The target is small ubiquitin-related modifier 1 from Danio rerio: MSDTETKPSSDGGEKKDGEYIKLKVIGQDNSEIHFKVKMTTHLKKLKESYSQRQGVPVNSLRFLFEGQRITDNLTPKELGMEDEDVIEVYQEQTGG

The starting antibody Fv, numbered sequentially along each of its VH and VL chains: VH: EVQLVQSGAEVKKPGESLKISCKGSGYTYTHYYMGWVRQMPGKGLEWMGIIRLDSGKTRYSPSFQGQVTISADKSISTAYLQWSSLKASDTAMYYCARTTSGLLTGIHFLYWGQGTLVTVSS VL: QSVLTQPPSVSGAPGQRVTISCTGSSSYIGPGTSVHWYQQLPGTAPKLLIYGNNNRPSGVPDRFSGSKSGTSASLAITGLQSEDEADYYCQSYEVISRRLVFGGGTKLTVL

Predicted starting complex, target first:
């Protein structure tokens, strides 16, 4: 089961570790999908959920936060993410 | 075209407060970071902090944490830098600068304001 | 004291090639990092010259180039012109600590 949500949320401020934040995932077509994730949850599920919505394999995409590739076991807390932060998604270059 | 217009030069005395501004135009999206950069006379560039314009969230350089306040009013696309009590050592040029929309290659500043000269002397 | 070290000055004659180095710890310049370069002409605001190690923004001539190897980045300027006389700064950002740093700057003199 996924512990992330994709629907919009109107909840207000953020608290520390046990709280959810909203992350904006922006594709190369400027489409935006929003996820609510806990600060301590691995971002693997977000990556998988986004890929499923786009209809492509997760390994065909790369996910970046402030220029850093998001690997499956990174958490929003480890990356210093905050509410409304942006994840950029690009096509993976595999053998050219 | 994107423009960043800063408030005019300031001449102040030690102990006075000050708030300078940086107004952006030529864009409608607020998912950018606005940074403040100090340049003391004859010296190099020093990053002071950044603010995300849509949320108002800030990150300060350790050297400036507690020394200044960075804020924004997203309704008028304006970021601010303020001091509660100026020192003579605050005499410098202050630039605002905005990031690009894509961060694939890391945080860097594509657009710069013209600078605000702040002179603090008794 | 800057985390990124640049030579304080470099010089060259018109038409020549110069390089400006930027060195630092692996967290700022090593693999997986991005180094950016700015030009500051006298009396003006800085201008982005190179981003992401080796990319030029629109309007920057191809005689400006950037590279990175090990813990050192380099800005190269070929075909030196008098209008290149300026201060040049490297910049990096460490994502996990969220610290943005500029190098100490390099004054380029065209002879």
């Amino acid at each position: 089961m996924s512990d992330t949500e994709t629907k919009p949320s109107s909840d207000g401020g953020e608290k520390k570790d046990g709280e959810y934040i909203k992350l904006k995932v922006i594709g190369q077509d400027n489409s935006e999908i929003h996820f609510k994730v806990k600060m301590t949850t691995h971002l693997k599920k977000l990556k998988e959920s986004y890929s499923q919505r786009q209809g492509v394999p997760v390994n065909s995409l790369r996910f970046l936060f402030e220029g850093q590739r998001i690997t499956d076991n990174l958490t929003p807390k480890e990356l210093g993410m905050e509410d409304e932060d942006v994840i950029e998604v690009y096509q993976e270059q595999t053998g050219g | 075209e994107v423009q960043l217009v800063q408030s005019g030069a300031e001449v102040k005395k030690p102990g006075e407060s000050l708030k300078i501004s940086c107004k952006g135009s030529g864009y409608t999206y607020t998912h950018y970071y606005m940074g403040w950069v100090r340049q003391m006379p004859g010296k190099g560039l020093e990053w002071m902090g950044i603010i995300r314009l849509d949320s108002g969230k800030t990150r300060y350089s350790p050297s400036f944490q507690g020394q200044v306040t960075i804020s924004a009013d997203k309704s008028i696309s304006t970021a601010y830098l303020q001091w509660s009590s100026l020192k003579a050592s605050d005499t410098a040029m202050y630039y605002c600068a905005r990031t690009t929309s894509g961060l694939l290659t890391g945080i860097h500043f594509l657009y710069w304001g013209q600078g605000t000269l702040v002179t603090v002397s008794s | 004291q800057s985390v990124l070290t640049q030579p304080p000055s470099v010089s060259g004659a018109p038409g020549q090639r110069v390089t400006i180095s930027c060195t630092g710890s692996s967290s700022y310049i090593g693999p997986g990092t991005s180094v950016h370069w700015y030009q500051q002409l006298p009396g003006t605001a800085p201008k982005l010259l190179i981003y992401g190690n080796n990319n030029r923004p629109s309007g920057v001539p191809d005689r400006f180039s950037g590279s990175k190897s090990g813990t050192s980045a380099s800005l190269a300027i070929t075909g030196l012109q008098s209008e290149d006389e300026a201060d040049y700064y490297c910049q990096s950002y460490e994502v996990i600590s969220r610290r943005l740093v500029f190098g100490g700057g390099t004054k380029l003199t065209v002879l």

All structures and binding effects described here are computed, not measured.

Is the VH His31Asn variant predicted to strengthen or weaken binding to the target?

Prediction: Neither; predicted binding stays about the same. His31, in CDR-H1, has no stable contact, and the smaller asparagine only grazes target Asn30. The starting design remains the reference, the best design so far.

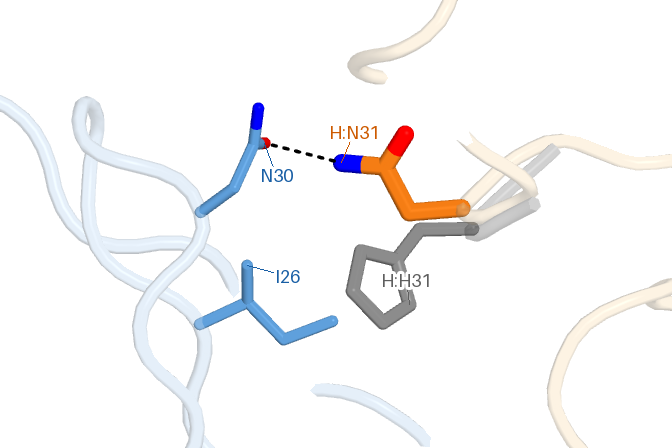
VH His31Asn near target Ile26 and Asn30, with the old binder overlaid on the new pose, the old side chain gray, the new one orange and target residues blue. Each close-up shows one of several predicted models, with close polar atoms joined by dashes; the text counts only contacts that most of the models share.

Classify the VL Thr33Ser variant as affinity-enhancing, affinity-reducing, or neutral in the model.

Prediction: Neutral. Neither residue at this CDR-L1 position engages the target consistently, so the lost methyl group probably has little to contribute. The reference stands.

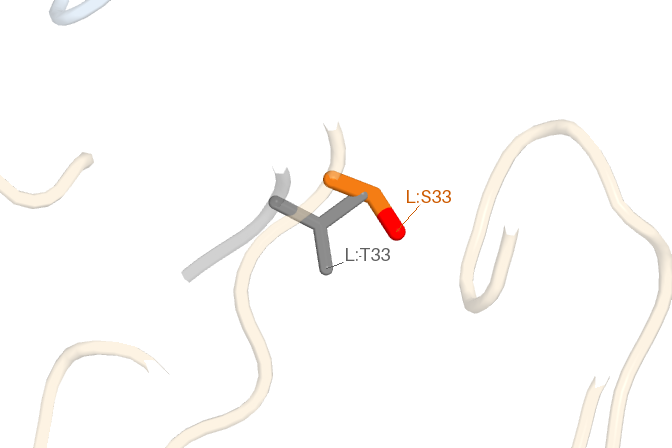
VL Thr33Ser, with no target residue close enough to show.

In the computational model, does VH His31Gln tighten or loosen the complex?

Prediction: Neither; the modelled complex is about as tight. Glutamine brushes target Ile26 and Asn30, where histidine has no lasting contact. Elsewhere, VL Arg98 trades its salt bridge with target Glu82 for one with Glu66 and settles against target Phe65. With no net benefit, the mutation is dropped.

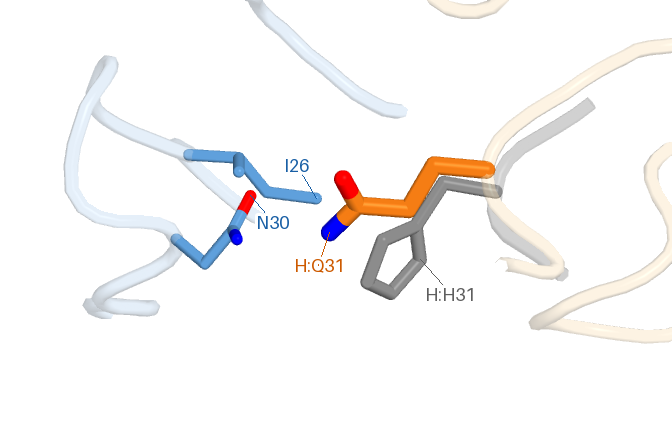
VH His31Gln near target Ile26 and Asn30, with the old binder overlaid on the new pose.

Is the VH Leu103Lys variant predicted to strengthen or weaken binding?

Prediction: Neither; predicted binding is similar. Leu103, in CDR-H3, rests against target Glu66 and makes a backbone hydrogen bond to target Glu88. Lysine instead lies against target Ile26 and Glu88, and the pose shifts. VH His31 and Arg52 gain contacts with target Glu32, the latter a salt bridge, though Arg52 also nears the like charge of target Lys24. VH Leu104 loses target Leu64, while target Glu66 loses its packing with VH Ile107 and its hydrogen bond with VL Tyr93. Gains and losses seem to cancel, and leucine stays.

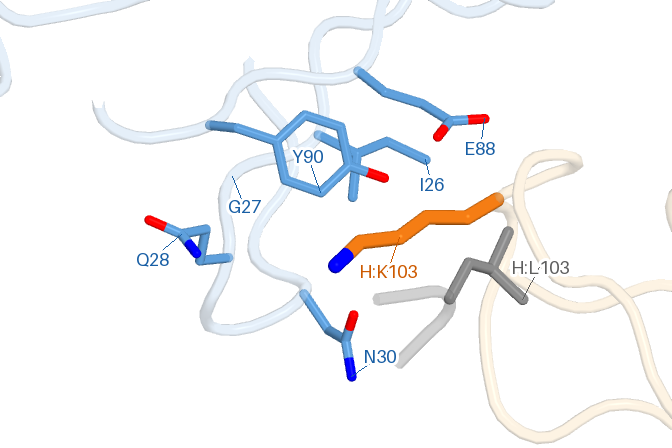
VH Leu103Lys near target Ile26, Asn30, Glu88 and Tyr90, with the old binder overlaid on the new pose.

Classify the expected effect of VH Tyr29Trp as affinity-enhancing, affinity-reducing, or neutral.

Prediction: Neutral. Neither aromatic ring holds a contact from this CDR-H1 position. VH Arg59 gains a salt bridge with target Glu82, while VL Arg98 leaves that residue for target Glu66 and Phe65. The reference is unchanged.

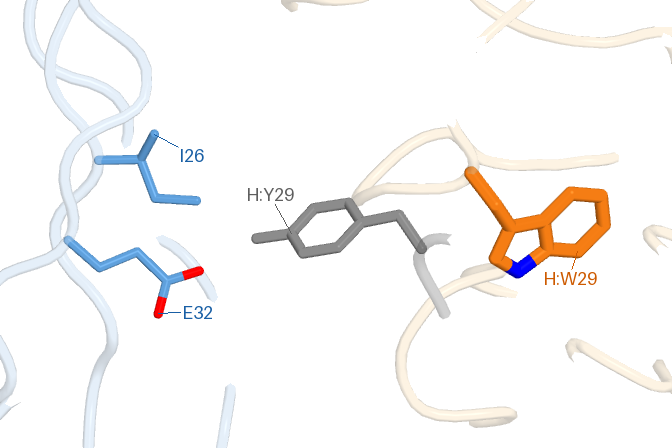
VH Tyr29Trp near target Ile26 and Glu32.

In the model, does VH Leu104Tyr tighten or loosen the complex?

Prediction: It tightens the modelled complex. Leucine at this CDR-H3 position lies against Leu64 and Tyr90 on the target's strands. Tyrosine keeps only the Tyr90 contact, and VL Arg98 loses its salt bridge with target Glu82. Pairing two aromatic rings may suit this surface, although the contacts alone do not explain the gain. This variant becomes the reference.

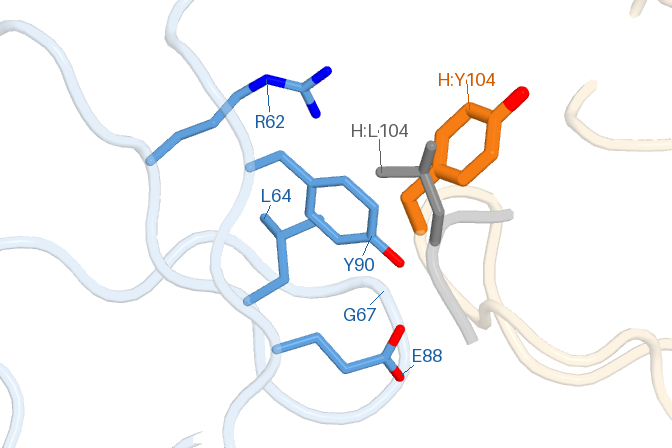
VH Leu104Tyr near target Arg62, Leu64, Gly67, Glu88 and Tyr90.

Is the VH Ile107Thr variant predicted to strengthen or weaken binding?

Prediction: Predicted to weaken it. Ile107, in CDR-H3, sits against the target's loop residue Glu66, whereas the threonine variant cannot be placed reliably on the target. Glutamate has a nonpolar stem beneath its charge, which a hydrocarbon side chain may cover better than one bearing a hydroxyl. The mutation is dropped.

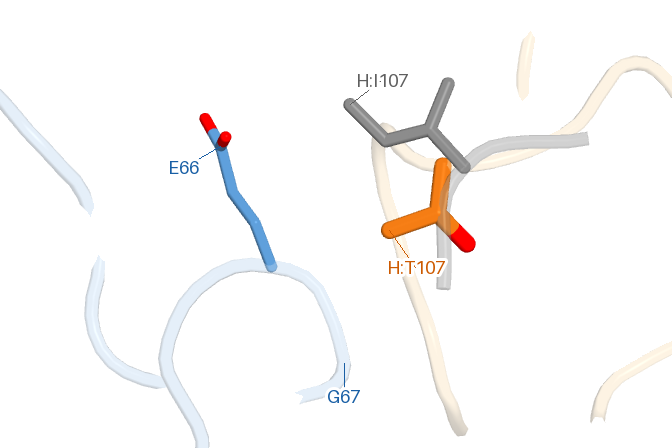
VH Ile107Thr near target Glu66 and Gly67.

Classify the VH Lys57Arg variant as affinity-enhancing, affinity-reducing, or neutral in the model.

Prediction: Neutral. Lys57, in CDR-H2, forms a salt bridge with target Glu82 and a hydrogen bond to the backbone of target Asp83. Arginine lies along Glu82 and pairs with both it and target Asp85. Either positive side chain appears to suit this acidic loop, and lysine stays.

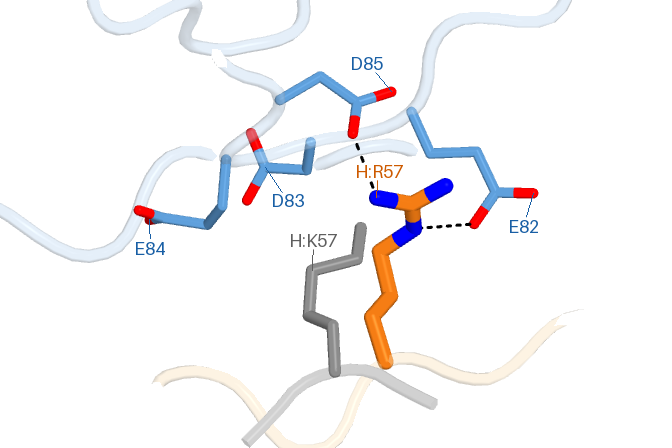
VH Lys57Arg near target Glu82, Asp83, Glu84 and Asp85.

In the model, do VH His31Tyr and VL Ile96Ser together tighten or loosen the complex?

Prediction: They tighten the modelled complex. In the current reference VH His31 leans on target Ile26; tyrosine instead meets target Val86, a nonpolar strand residue that could suit its ring. In CDR-L3, serine skims target Glu78, Leu79 and Gly80, just as isoleucine does. Neither mutation is tested alone, so the credit cannot be assigned. Both enter the reference.

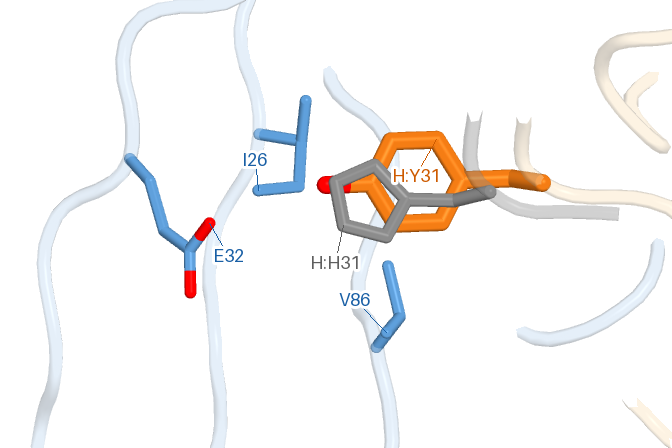
VH His31Tyr near target Ile26, Glu32 and Val86.

Is the VL Arg98Met variant predicted to strengthen or weaken binding?

Prediction: Predicted to weaken it greatly. Arg98, in CDR-L3, donates a hydrogen bond to the backbone of target Gly80 and forms a salt bridge with target Asp85. Methionine's uncharged side chain can do neither, which plausibly explains why no dependable binding arrangement emerges. Arginine stays.

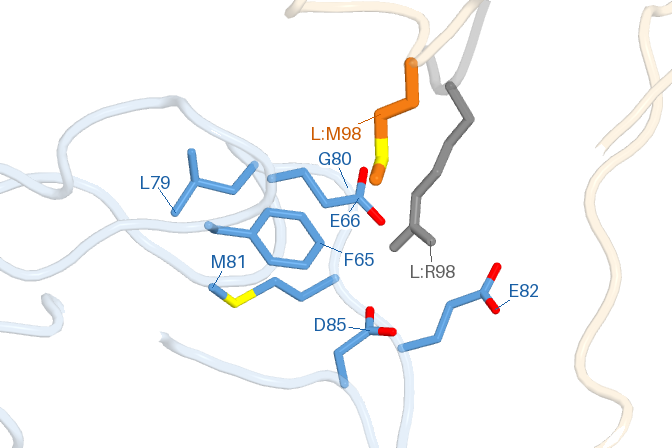
VL Arg98Met overlaid on the reference pose, near target Phe65, Glu66, Gly80, Glu82 and Asp85.

Classify the expected effect of VH Ile107Val as affinity-enhancing, affinity-reducing, or neutral.

Prediction: Affinity-enhancing in the model. Valine, one carbon smaller, only grazes target Glu66, where isoleucine presses against it, so added contact is not the explanation. It may leave more room around Glu66 while staying nonpolar, unlike the similarly sized threonine. Val107 joins the reference.

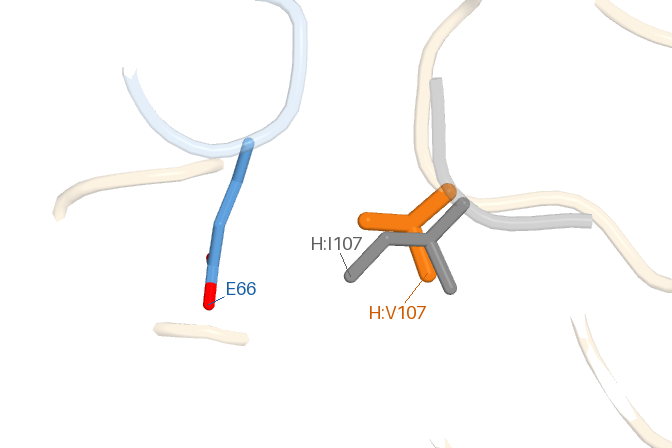
VH Ile107Val beside target Glu66.

In the model, do VH Val107Asn and VL Val95Ser together tighten or loosen the complex?

Prediction: They loosen the modelled complex severely. VH Val107 lightly touches target Glu66, and VL Val95, in CDR-L3, nestles against target Phe65, Glu66 and Gln68. With both made polar, the antibody's placement becomes uncertain. Loss of nonpolar cover on this loop is a likely cause, but either mutation or both could be responsible. Both valines stay.

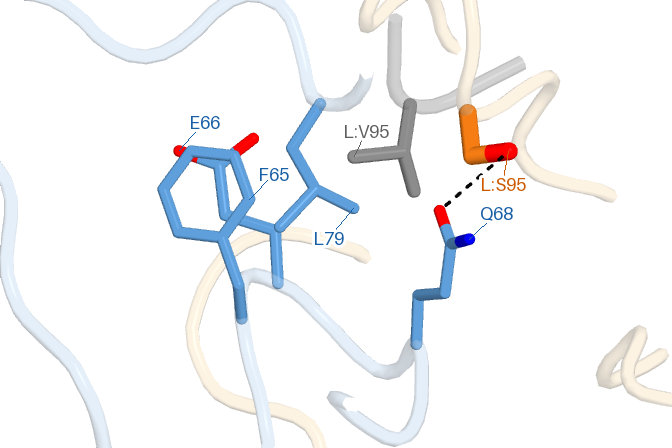
VL Val95Ser near target Phe65, Glu66, Gln68 and Leu79.

Is the variant combining VH Arg52Tyr and VH Leu103Asn predicted to strengthen or weaken binding?

Prediction: Predicted to weaken it greatly. Arg52, in CDR-H2, forms a salt bridge with target Asp85 and a hydrogen bond to the backbone of target Glu84. Leu103 covers target Glu66 and makes backbone hydrogen bonds with target Gly67 and Glu88. The variant yields no trustworthy complex. It removes a positive charge and a nonpolar side chain at once, so their effects cannot be separated. Neither mutation is kept.

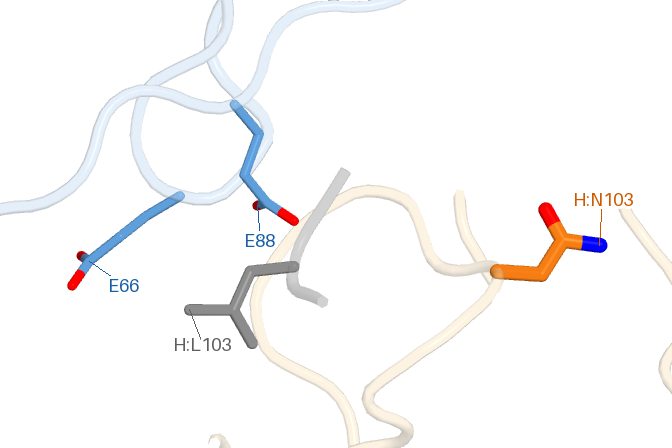
VH Leu103Asn overlaid on the reference pose, near target Glu66 and Glu88.

Classify the VL Arg98Tyr variant as affinity-enhancing, affinity-reducing, or neutral in the model.

Prediction: Strongly affinity-reducing in the model. Arg98 now bridges target Glu66 and Asp85, lies against target Phe65 and hydrogen-bonds to the backbone of target Gly80. With tyrosine, the binding mode is unresolved. Since neither this ring nor methionine can substitute, positive charge probably matters more than bulk here. The reference stands.

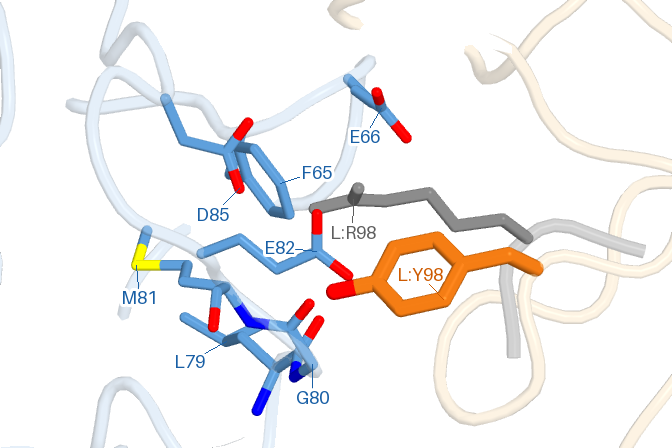
VL Arg98Tyr overlaid on the reference pose, near target Phe65, Glu66, Gly80, Glu82 and Asp85.

In the model, does VH Tyr33Asp tighten or loosen the complex?

Prediction: It loosens the modelled complex severely. Tyr33, in CDR-H1, both rests against target Glu66 and hydrogen-bonds to it, while the aspartate variant has no reliable placement. Aspartate removes the ring and the hydroxyl donor, and its negative charge probably repels Glu66. Tyrosine stays.

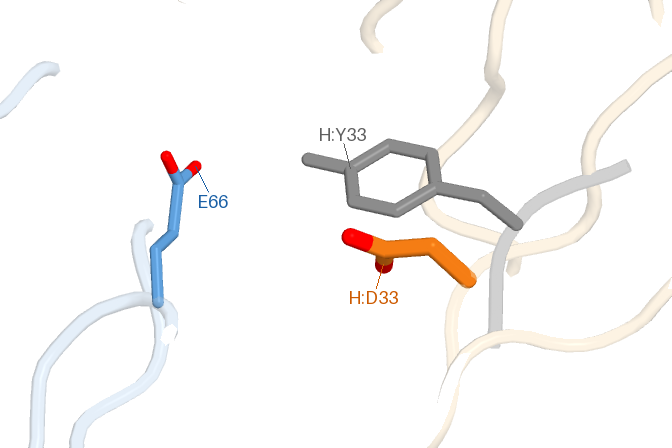
VH Tyr33Asp beside target Glu66.

Is the VH Thr105Tyr variant predicted to strengthen or weaken binding?

Prediction: Predicted to strengthen it. Neither residue at this CDR-H3 position keeps a contact with the target, but neighbouring VH Tyr104 gains packing against target Arg62 and Leu64. The benefit therefore seems indirect, perhaps through the shape of the loop. This variant becomes the reference.

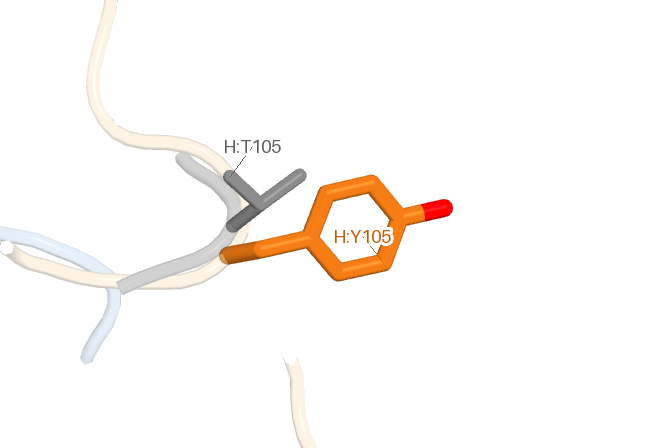
VH Thr105Tyr, with no target residue close enough to show.

The best design overall carries VH His31Tyr, Leu104Tyr, Thr105Tyr and Ile107Val together with VL Ile96Ser. It is predicted to bind far better than the starting design, and its interface is modelled with confidence.

Its sequence is: VH: EVQLVQSGAEVKKPGESLKISCKGSGYTYTYYYMGWVRQMPGKGLEWMGIIRLDSGKTRYSPSFQGQVTISADKSISTAYLQWSSLKASDTAMYYCARTTSGLYYGVHFLYWGQGTLVTVSS VL: QSVLTQPPSVSGAPGQRVTISCTGSSSYIGPGTSVHWYQQLPGTAPKLLIYGNNNRPSGVPDRFSGSKSGTSASLAITGLQSEDEADYYCQSYEVSSRRLVFGGGTKLTVL

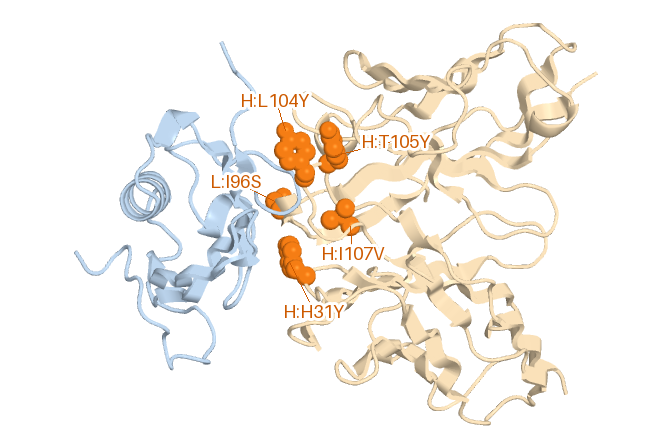
The whole final complex, with the target pale blue, the binder pale orange and side chains that differ from the start as orange spheres.

The predictions favor a binder that surrounds target Glu66 with hydrogen-bonding tyrosines, at VH 33 and VL 93, and covers its loop with nonpolar side chains such as VH Leu103 and VL Val95. At VH 107, small, nonpolar valine does best. The target's acidic stretch from Glu82 to Asp85 is met by positive residues: VL Arg98, for which the evidence is clearest, VH Arg52, VH Arg59, and either lysine or arginine at VH 57.

On the target's strands, the predictions favor tyrosine at VH 104, which ends up against target Arg62, Leu64 and Tyr90 and hydrogen-bonded to Arg62, apparently helped by tyrosine at VH 105. VH Tyr31 lies against target Val86 and Glu88, though its benefit is seen only alongside VL Ser96. The changes to avoid are removing the charge at VL 98, placing an acid at VH 33, and making VH 107 polar, alone or together with VL 95.